The target is the FlgN protein from Chromatiaceae.

Target sequence: MDRANPNLALPNTAAQFAQSLKLSIQLMGDLEAAMLEETRAIETRESDSLLRVLASKRDLVARLEEETLLQKQWVALAHHPFTPVGMTKFFAGVGDDGQLLGLWSILRESSTRCDGMNRSNARLIERGRKRVATSLRILIGDDGTSATYNPRGRTESTTPRSRTFSQA

Starting binder sequence: DEDDEERAREIRRYLTEFDNLIEILKEIKEREADDDDDDDDDDEVFVQVLSIANAFVSYFFKYVWRNV

Predicted starting complex, target first:
């Protein structure tokens, strides 16, 4: 015996997997809540809120990755791929009475919501980036600054033929 | 397998960058009592921090979770 005996093929395999799924569901729910707080932090730009959200998201994603890796290991040991079809076969192979499939469905729905919220926040962040760039441009222009005269920073044609720069 | 190991290394890289970002934000907060001319720089740093944190979560869903 070269390691502690992992209890993968014993009667508790379905129960152990269910426990891991329940933790992942909780972590996804907490991540969803952190993303709602993130939306508010973007609007208020309060550094304490940003720090809290960042620390929370870091911890939640790290823990989700750990649980997902454990789940992948269990499914791989049962010789199934970590895919929608592979999970269905894995659950059938451990004699699932519908509990694992139900938990899995909840987790997938929650992950879809989190992914969607993350993409929505990415759009909010990009709009904030454009506002910062616009405000800086207006401020520098009021000063009569040369910041708008970086070597090729003026309005330029987007066509390749406009490589000939007419600095004016 | 091999792809999963590479992805675990990328996650650890993101975690290190994330910890660095937290330190940067703490430094900015400390400076708020001290400096009266850096509003534009603070906004740019906040946007950059949010962007990197968003990319980390995107990486998890795209490569670790992989749409199971």
């Amino acid at each position: 015996m070269d390691r502690a005996n992992p209890n993968l093929a014993l009667p508790n395999t379905a129960a152990q997997f269910a426990q891991s799924l329940k933790l992942s569901i909780q972590l996804m729910g907490d991540l969803e809540a952190a993303m709602l707080e993130e939306t508010r932090a973007i609007e208020t730009r309060e550094s304490d809120s940003l720090l809290r959200v960042l620390a929370s998201k870091r911890d939640l994603v790290a823990r989700l990755e750990e649980e997902t890796l454990l789940q992948k290991q269990w499914v791989a040991l049962a010789h199934h791929p970590f895919t929608p079809v592979g999970m269905t076969k894995f659950f059938a192979g451990v004699g699932d009475d519908g509990q694992l499939l139900g938990l899995w469905s909840i987790l997938r729905e929650s992950s879809t919501r989190c992914d969607g919220m993350n993409r929505s926040n990415a759009r909010l962040i990009e709009r904030g980036r454009k506002r910062v760039a616009t405000s800086l441009r207006i401020l520098i222009g009021d000063d009569g600054t040369s910041a708008t005269y970086n070597p090729r920073g003026r309005t330029e044609s987007t066509t390749p033929r406009s490589r000939t720069f007419s600095q004016a | 397998d091999e792809d999963d190991e590479e992805r675990a290394r990328e996650i650890r890289r993101y975690l290190t960058e994330f910890d660095n970002l937290i330190e940067i934000l703490k430094e900015i907060k400390e400076r708020e009592a001290d400096d009266d001319d850096d509003d534009d720089d603070d906004d740019e740093v906040f946007v950059q921090v949010l962007s990197i944190a968003n990319a980390f979560v995107s990486y998890f869903f795209k490569y670790v979770w992989r749409n199971v």

All structures and binding outcomes described here are computed predictions, not measurements.

The first mutant combines I11R, F56Y and F60I. In the starting design, the initial baseline, binder I11 rests on target E65, F56 on target V61, and F60 across target V61, L64 and E65. The modelled interface deteriorates sharply. R11 forms a salt bridge with E65, but Y56 has no stable contact, I60 reaches only V61, and the binder shifts. Lost packing around the two phenylalanine sites probably outweighs the new charge pair.

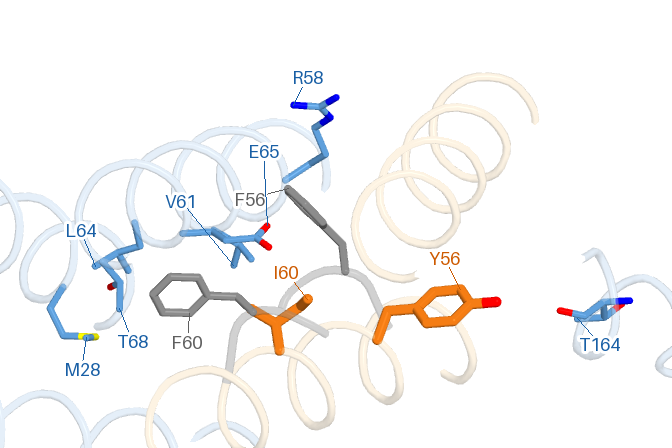
F60I and F56Y near target V61, L64 and E65, with old side chains in gray, new ones in orange and target residues in blue. The close-ups each come from a single predicted structure, whose polar contacts are dashed; the description keeps to bonds found in a majority of the models.

The next mutant carries I11H, D43W and F61N. Besides the I11 contact with target E65, these affect a salt bridge from binder D43 to target R45 and the seating of F61 among target M28, L31, S111, C114 and D115. A large deterioration follows, and the binder cannot be placed reliably. A polar amide probably suits the partly nonpolar F61 site poorly, though losing the D43 charge could also matter.

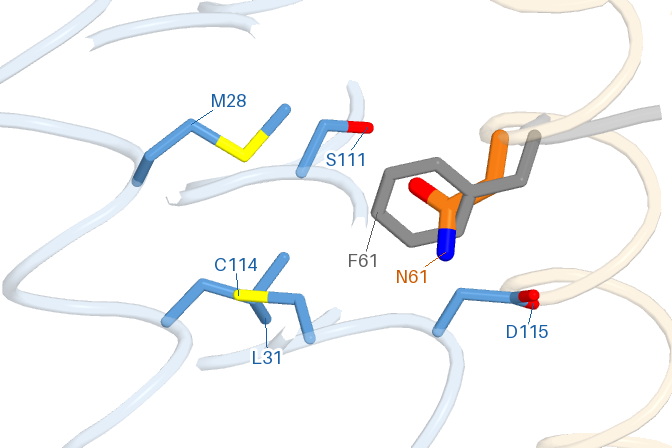
F61N with target M28, L31, S111, C114 and D115.

I11L, F56V and F61D again alter the binder residues facing target E65, V61 and the site around M28 and C114, respectively. The modelled interface deteriorates severely, leaving no dependable binding geometry. D61 would bring a negative charge near nonpolar side chains and the acidic target D115, a plausible cause that cannot be separated from the other replacements.

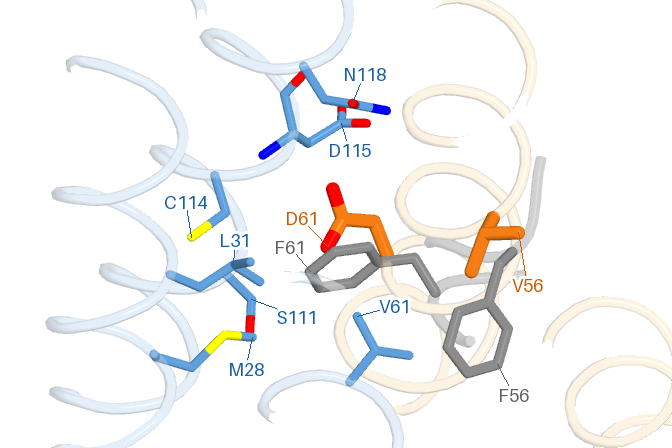
F61D and F56V near target M28, L31, V61, C114 and D115.

I11K is paired with L25H, where the binder's leucine lies against target L51. The modelled interface holds roughly steady, and the baseline is kept. K11 makes a salt bridge with target E65 and H25 still touches L51, while a few contacts elsewhere come and go. A positive charge at position 11 thus appears tolerated, without evident benefit.

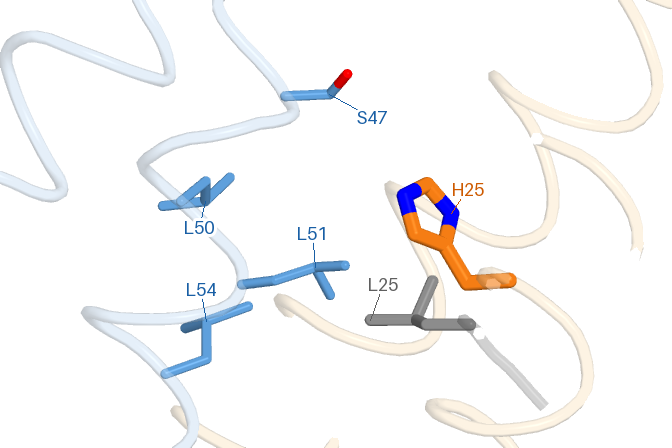
L25H beside target S47, L50, L51 and L54.

Another mutant combines E32M, A53R and V64E. Binder E32 only grazes target S47, and A53 grazes target L54 and K57. V64 packs against target E65 and T68, and its backbone hydrogen-bonds to target K72. The result is a steep deterioration, with no trustworthy placement of the binder. Like-charge repulsion is a possible reason, since E64 would sit near E65 and R53 near K57.

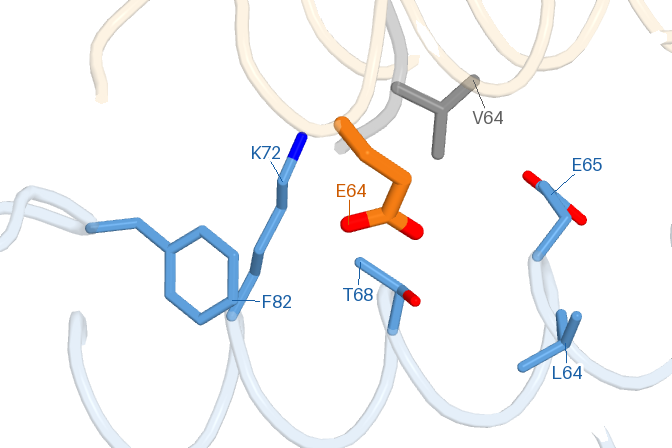
V64E, overlaid on the earlier design's pose, with target L64, E65, T68 and K72.

K26R and F60H replace a binder lysine that leans on target L51 and the ring covering target V61, L64 and E65. Here the modelled interface deteriorates. H60 keeps those neighbours and adds a hydrogen bond to E65, but R26 scarcely reaches L51. The binder shifts, and its V64 loses contact with target E65 and K72. A smaller, more polar ring may fit this largely nonpolar patch less well.

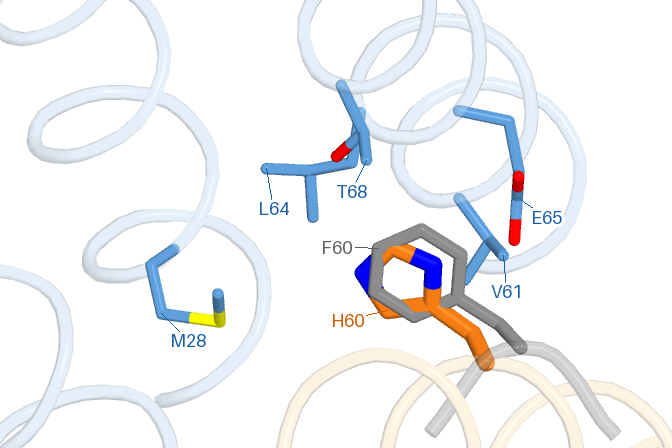
F60H with target V61, L64, E65 and T68.

K26F, V57Q and S58L alter the same contact with target L51 and two binder residues at target N118, where V57 packs and S58 forms a hydrogen bond. The modelled interface deteriorates greatly, and the binder's position becomes uncertain. Leucine cannot supply the serine's hydrogen bond, and the larger side chains at 57 and 58 may crowd the target helix.

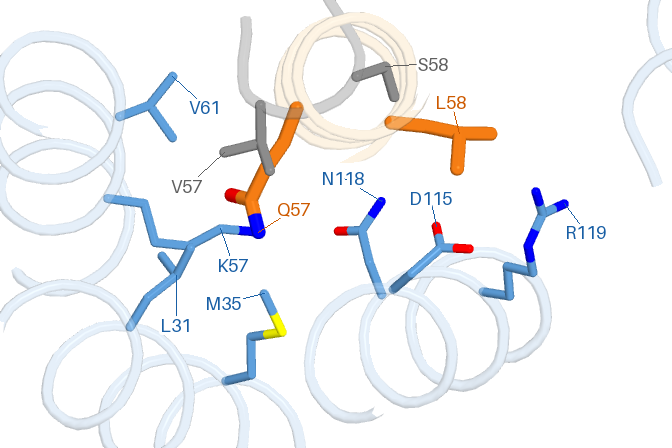
V57Q and S58L near target L31, M35, D115 and N118.

F18M and F61L exchange two aromatic binder residues, the first lying on target L54 and R58 and the second in the site lined by target M28, L31, S111, C114 and D115. The modelled interface improves, and this mutant becomes the baseline. M18 retains R58, while L61 retains M28, C114 and D115. Elsewhere, binder L50 gains target L54, although the hydrogen bonds from binder S58 and V64 disappear. The contacts do not readily explain the gain, and neither replacement can be credited alone. Smaller nonpolar side chains may let the helices settle more comfortably, and leucine preserves the hydrophobic character that N61 and D61 lack.

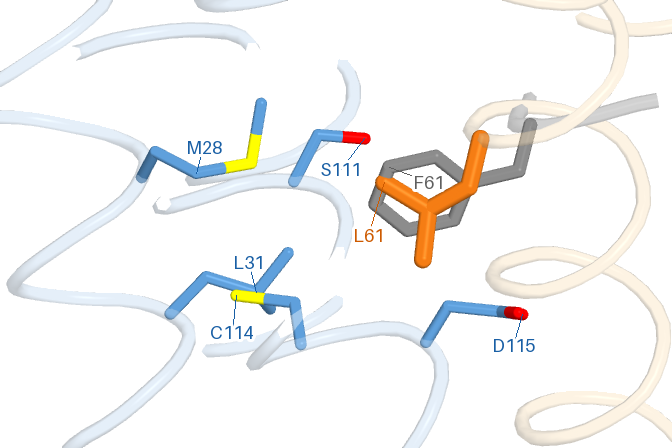
F61L among target M28, L31, S111, C114 and D115.

On this baseline, A8R, V47Q and F60L change binder residues that touch target L69, target R129 and the target V61/L64/E65 patch, respectively. Deterioration is pronounced. R8 stays on L69 and Q47 extends to target I125 and G128, but L60 loses L64, and binder N54 loses I125. Isoleucine, histidine and leucine at position 60 have each accompanied a poorer result, suggesting a preference for phenylalanine, although none is tested alone.

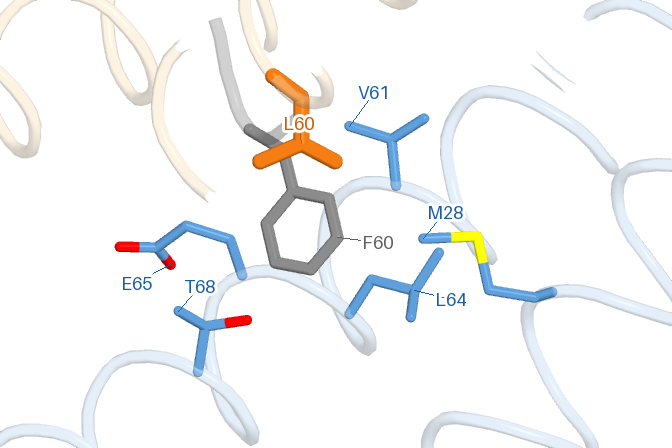
F60L with target V61, L64, E65 and T68.

In the mutant with D19L and Q48H, binder D19 starts in a salt bridge with target R58, whereas Q48 has no persistent partner. The modelled interface deteriorates. L19 packs on target L54, A55 and R58, H48 remains unengaged, and a salt bridge from binder D4 to target K72 is also lost. The added nonpolar contact apparently does not make up for the missing charge pairs.

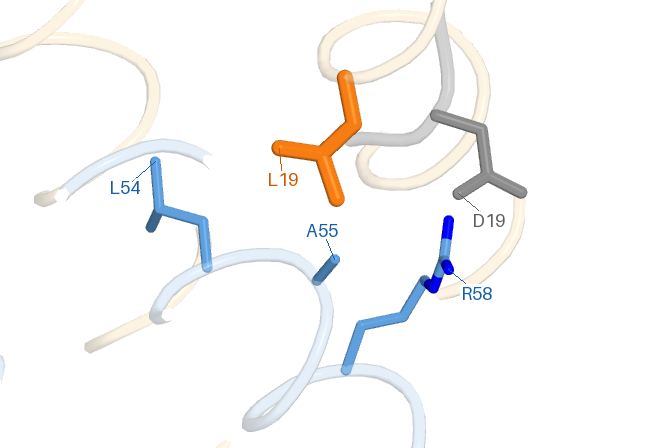
D19L with target L54, A55 and R58, the old binder overlaid on the new pose.

E44H, V47E and N54Y are introduced together. Binder E44 touches target V132 and V47 touches target R129. N54 hydrogen-bonds to both the side chain and backbone of target N118 and packs on target A122 and I125. The modelled interface deteriorates drastically, with no credible bound arrangement. A bulky tyrosine is unlikely to reproduce the close amide bonding of N54, although the other replacements may contribute.

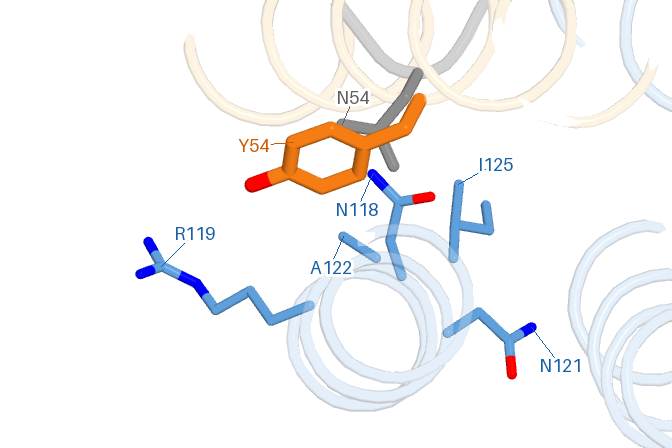
N54Y near target N118, N121, A122 and I125.

L15M and L25F replace binder leucines, the former on target R58 and A62 and the latter on target L51. Little changes in the modelled interface, and the baseline stands. M15 keeps both partners and F25 adds target S47, while binder L50 loses target L54. These positions seem to accept nonpolar side chains of different shapes.

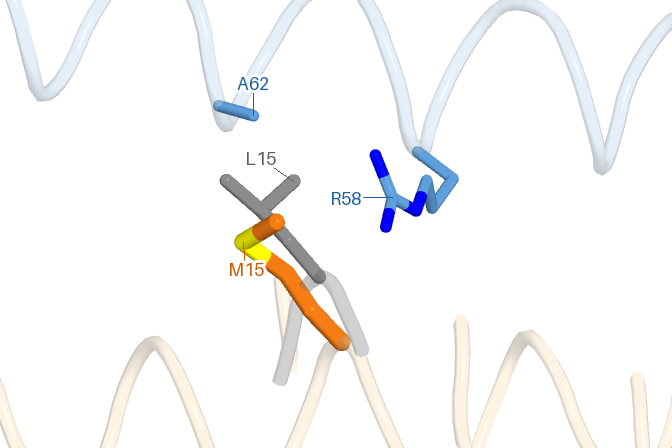
L15M against target R58 and A62.

The next combination is L15I, L21F and F46L. Binder L15 again starts on target R58 and A62, L21 has no lasting target contact, and F46 rests on target S47 and L50. The modelled interface is essentially unchanged, so these replacements are not carried forward. I15 keeps only A62, F21 stays unengaged, and L46 preserves both partners of the phenylalanine. An aromatic ring appears unnecessary at position 46.

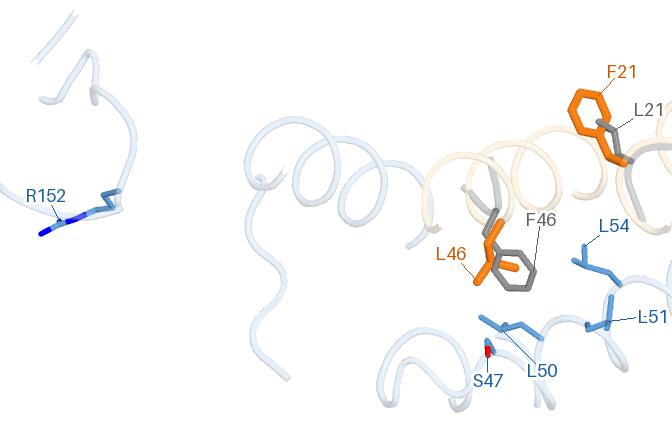
F46L and L21F near target S47, L50, L51 and L54.

D39E, S51E and S58T involve binder residues with little contact in the baseline: D39 has no steady partner, S51 brushes target I125, and S58 brushes target N118. The modelled interface improves, making this mutant the new baseline. E51 forms a salt bridge with target R129, and T58 restores a hydrogen bond to N118, while E39 remains free. Binder M18, I22 and L25 also gain packing on target L54, L51 and L50, respectively. The new polar links are likely contributors, the glutamate offering charge and reach and the threonine keeping a hydroxyl on a compact side chain, but their effects are not isolated.

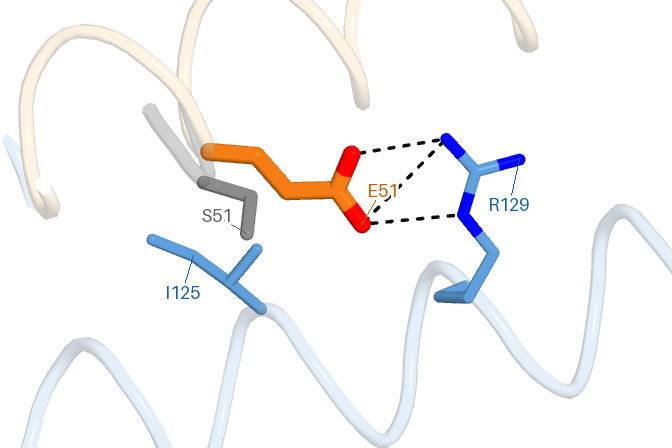
S51E with target I125 and R129.

M18T and E32K follow, with binder M18 now lying on target L54 and R58 and E32 hydrogen-bonded to target S47. A major deterioration of the modelled interface results. T18 touches only R58, K32 has no stable partner, and the backbone hydrogen bonds from binder V64 and V68 to target K72 and R108 are lost. Threonine may be too short and polar for this site. However, M18 also lacked the L54 contact when it first appeared in an improved design, so that loss alone is an incomplete explanation.

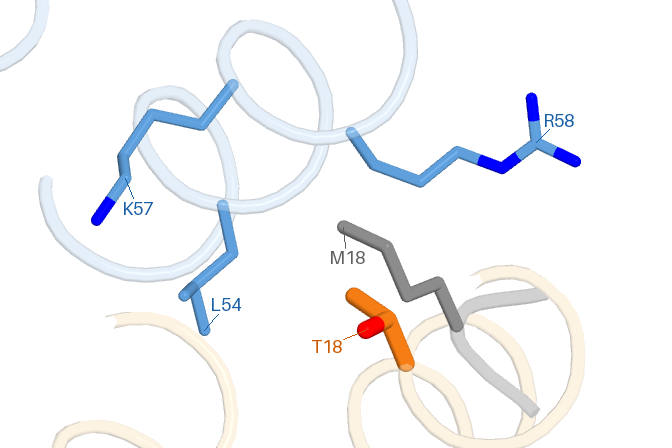
M18T near target L54, K57 and R58.

R7Q, N54D and W65I are combined in a further mutant. Binder R7 sits near the like-charged target K72, and N54 bonds to target N118 while packing on A122 and I125. W65 lies against target W104, L107, R108 and S111, with a hydrogen bond to S111. The modelled interface deteriorates substantially. Q7 only skims K72, D54 keeps just the side-chain bond to N118, and I65 touches only target M28. Aspartate cannot donate a hydrogen bond to a backbone carbonyl, and isoleucine lacks the indole's breadth and NH group. These losses probably exceed any relief of repulsion at position 7.

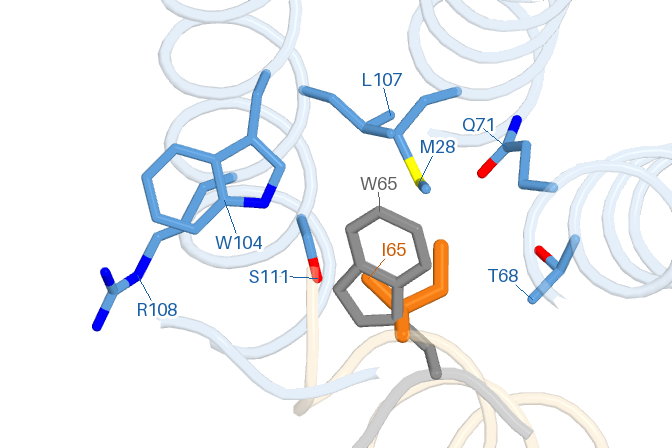
W65I with target M28, W104, L107, R108 and S111.

The best design overall carries F18M, D39E, S51E, S58T and F61L. Its interface is predicted with confidence and is modelled as far better than that of the starting design.

Final binder sequence: DEDDEERAREIRRYLTEMDNLIEILKEIKEREADDDDDEDDDDEVFVQVLEIANAFVTYFLKYVWRNV

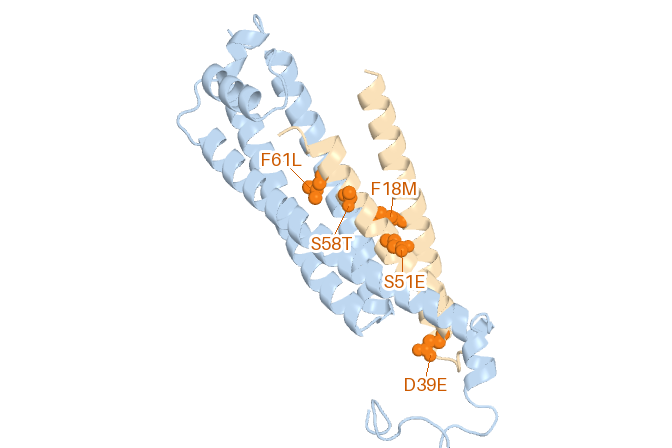
The final complex, with the target in pale blue, the binder in pale orange and side chains that differ from the start as orange spheres.

For this target, the predictions favor a two-helix binder with a nonpolar face flanked by matched polar groups, though the evidence for each position comes from combined replacements. On the first helix, they favor methionine at 18 and nonpolar residues at 15 and 22 along the target surface from L51 to A62, with D19 paired to target R58. On the second, they favor phenylalanine at 60 over target V61 and L64, leucine at 61, a small nonpolar residue at 64, and tryptophan at 65 beside target W104 and S111. Binder N54 and T58 supply an amide and a hydroxyl for target N118, and acidic residues at 43 and 51 meet target R45 and R129. Binder positions 11, 15, 25 and 46 allow some variation. The predictions disfavor polar or acidic residues at 61, an acid at 64, replacing F60, N54 or W65, bulky residues at 57 and 58, and trading the D19 salt bridge for extra packing.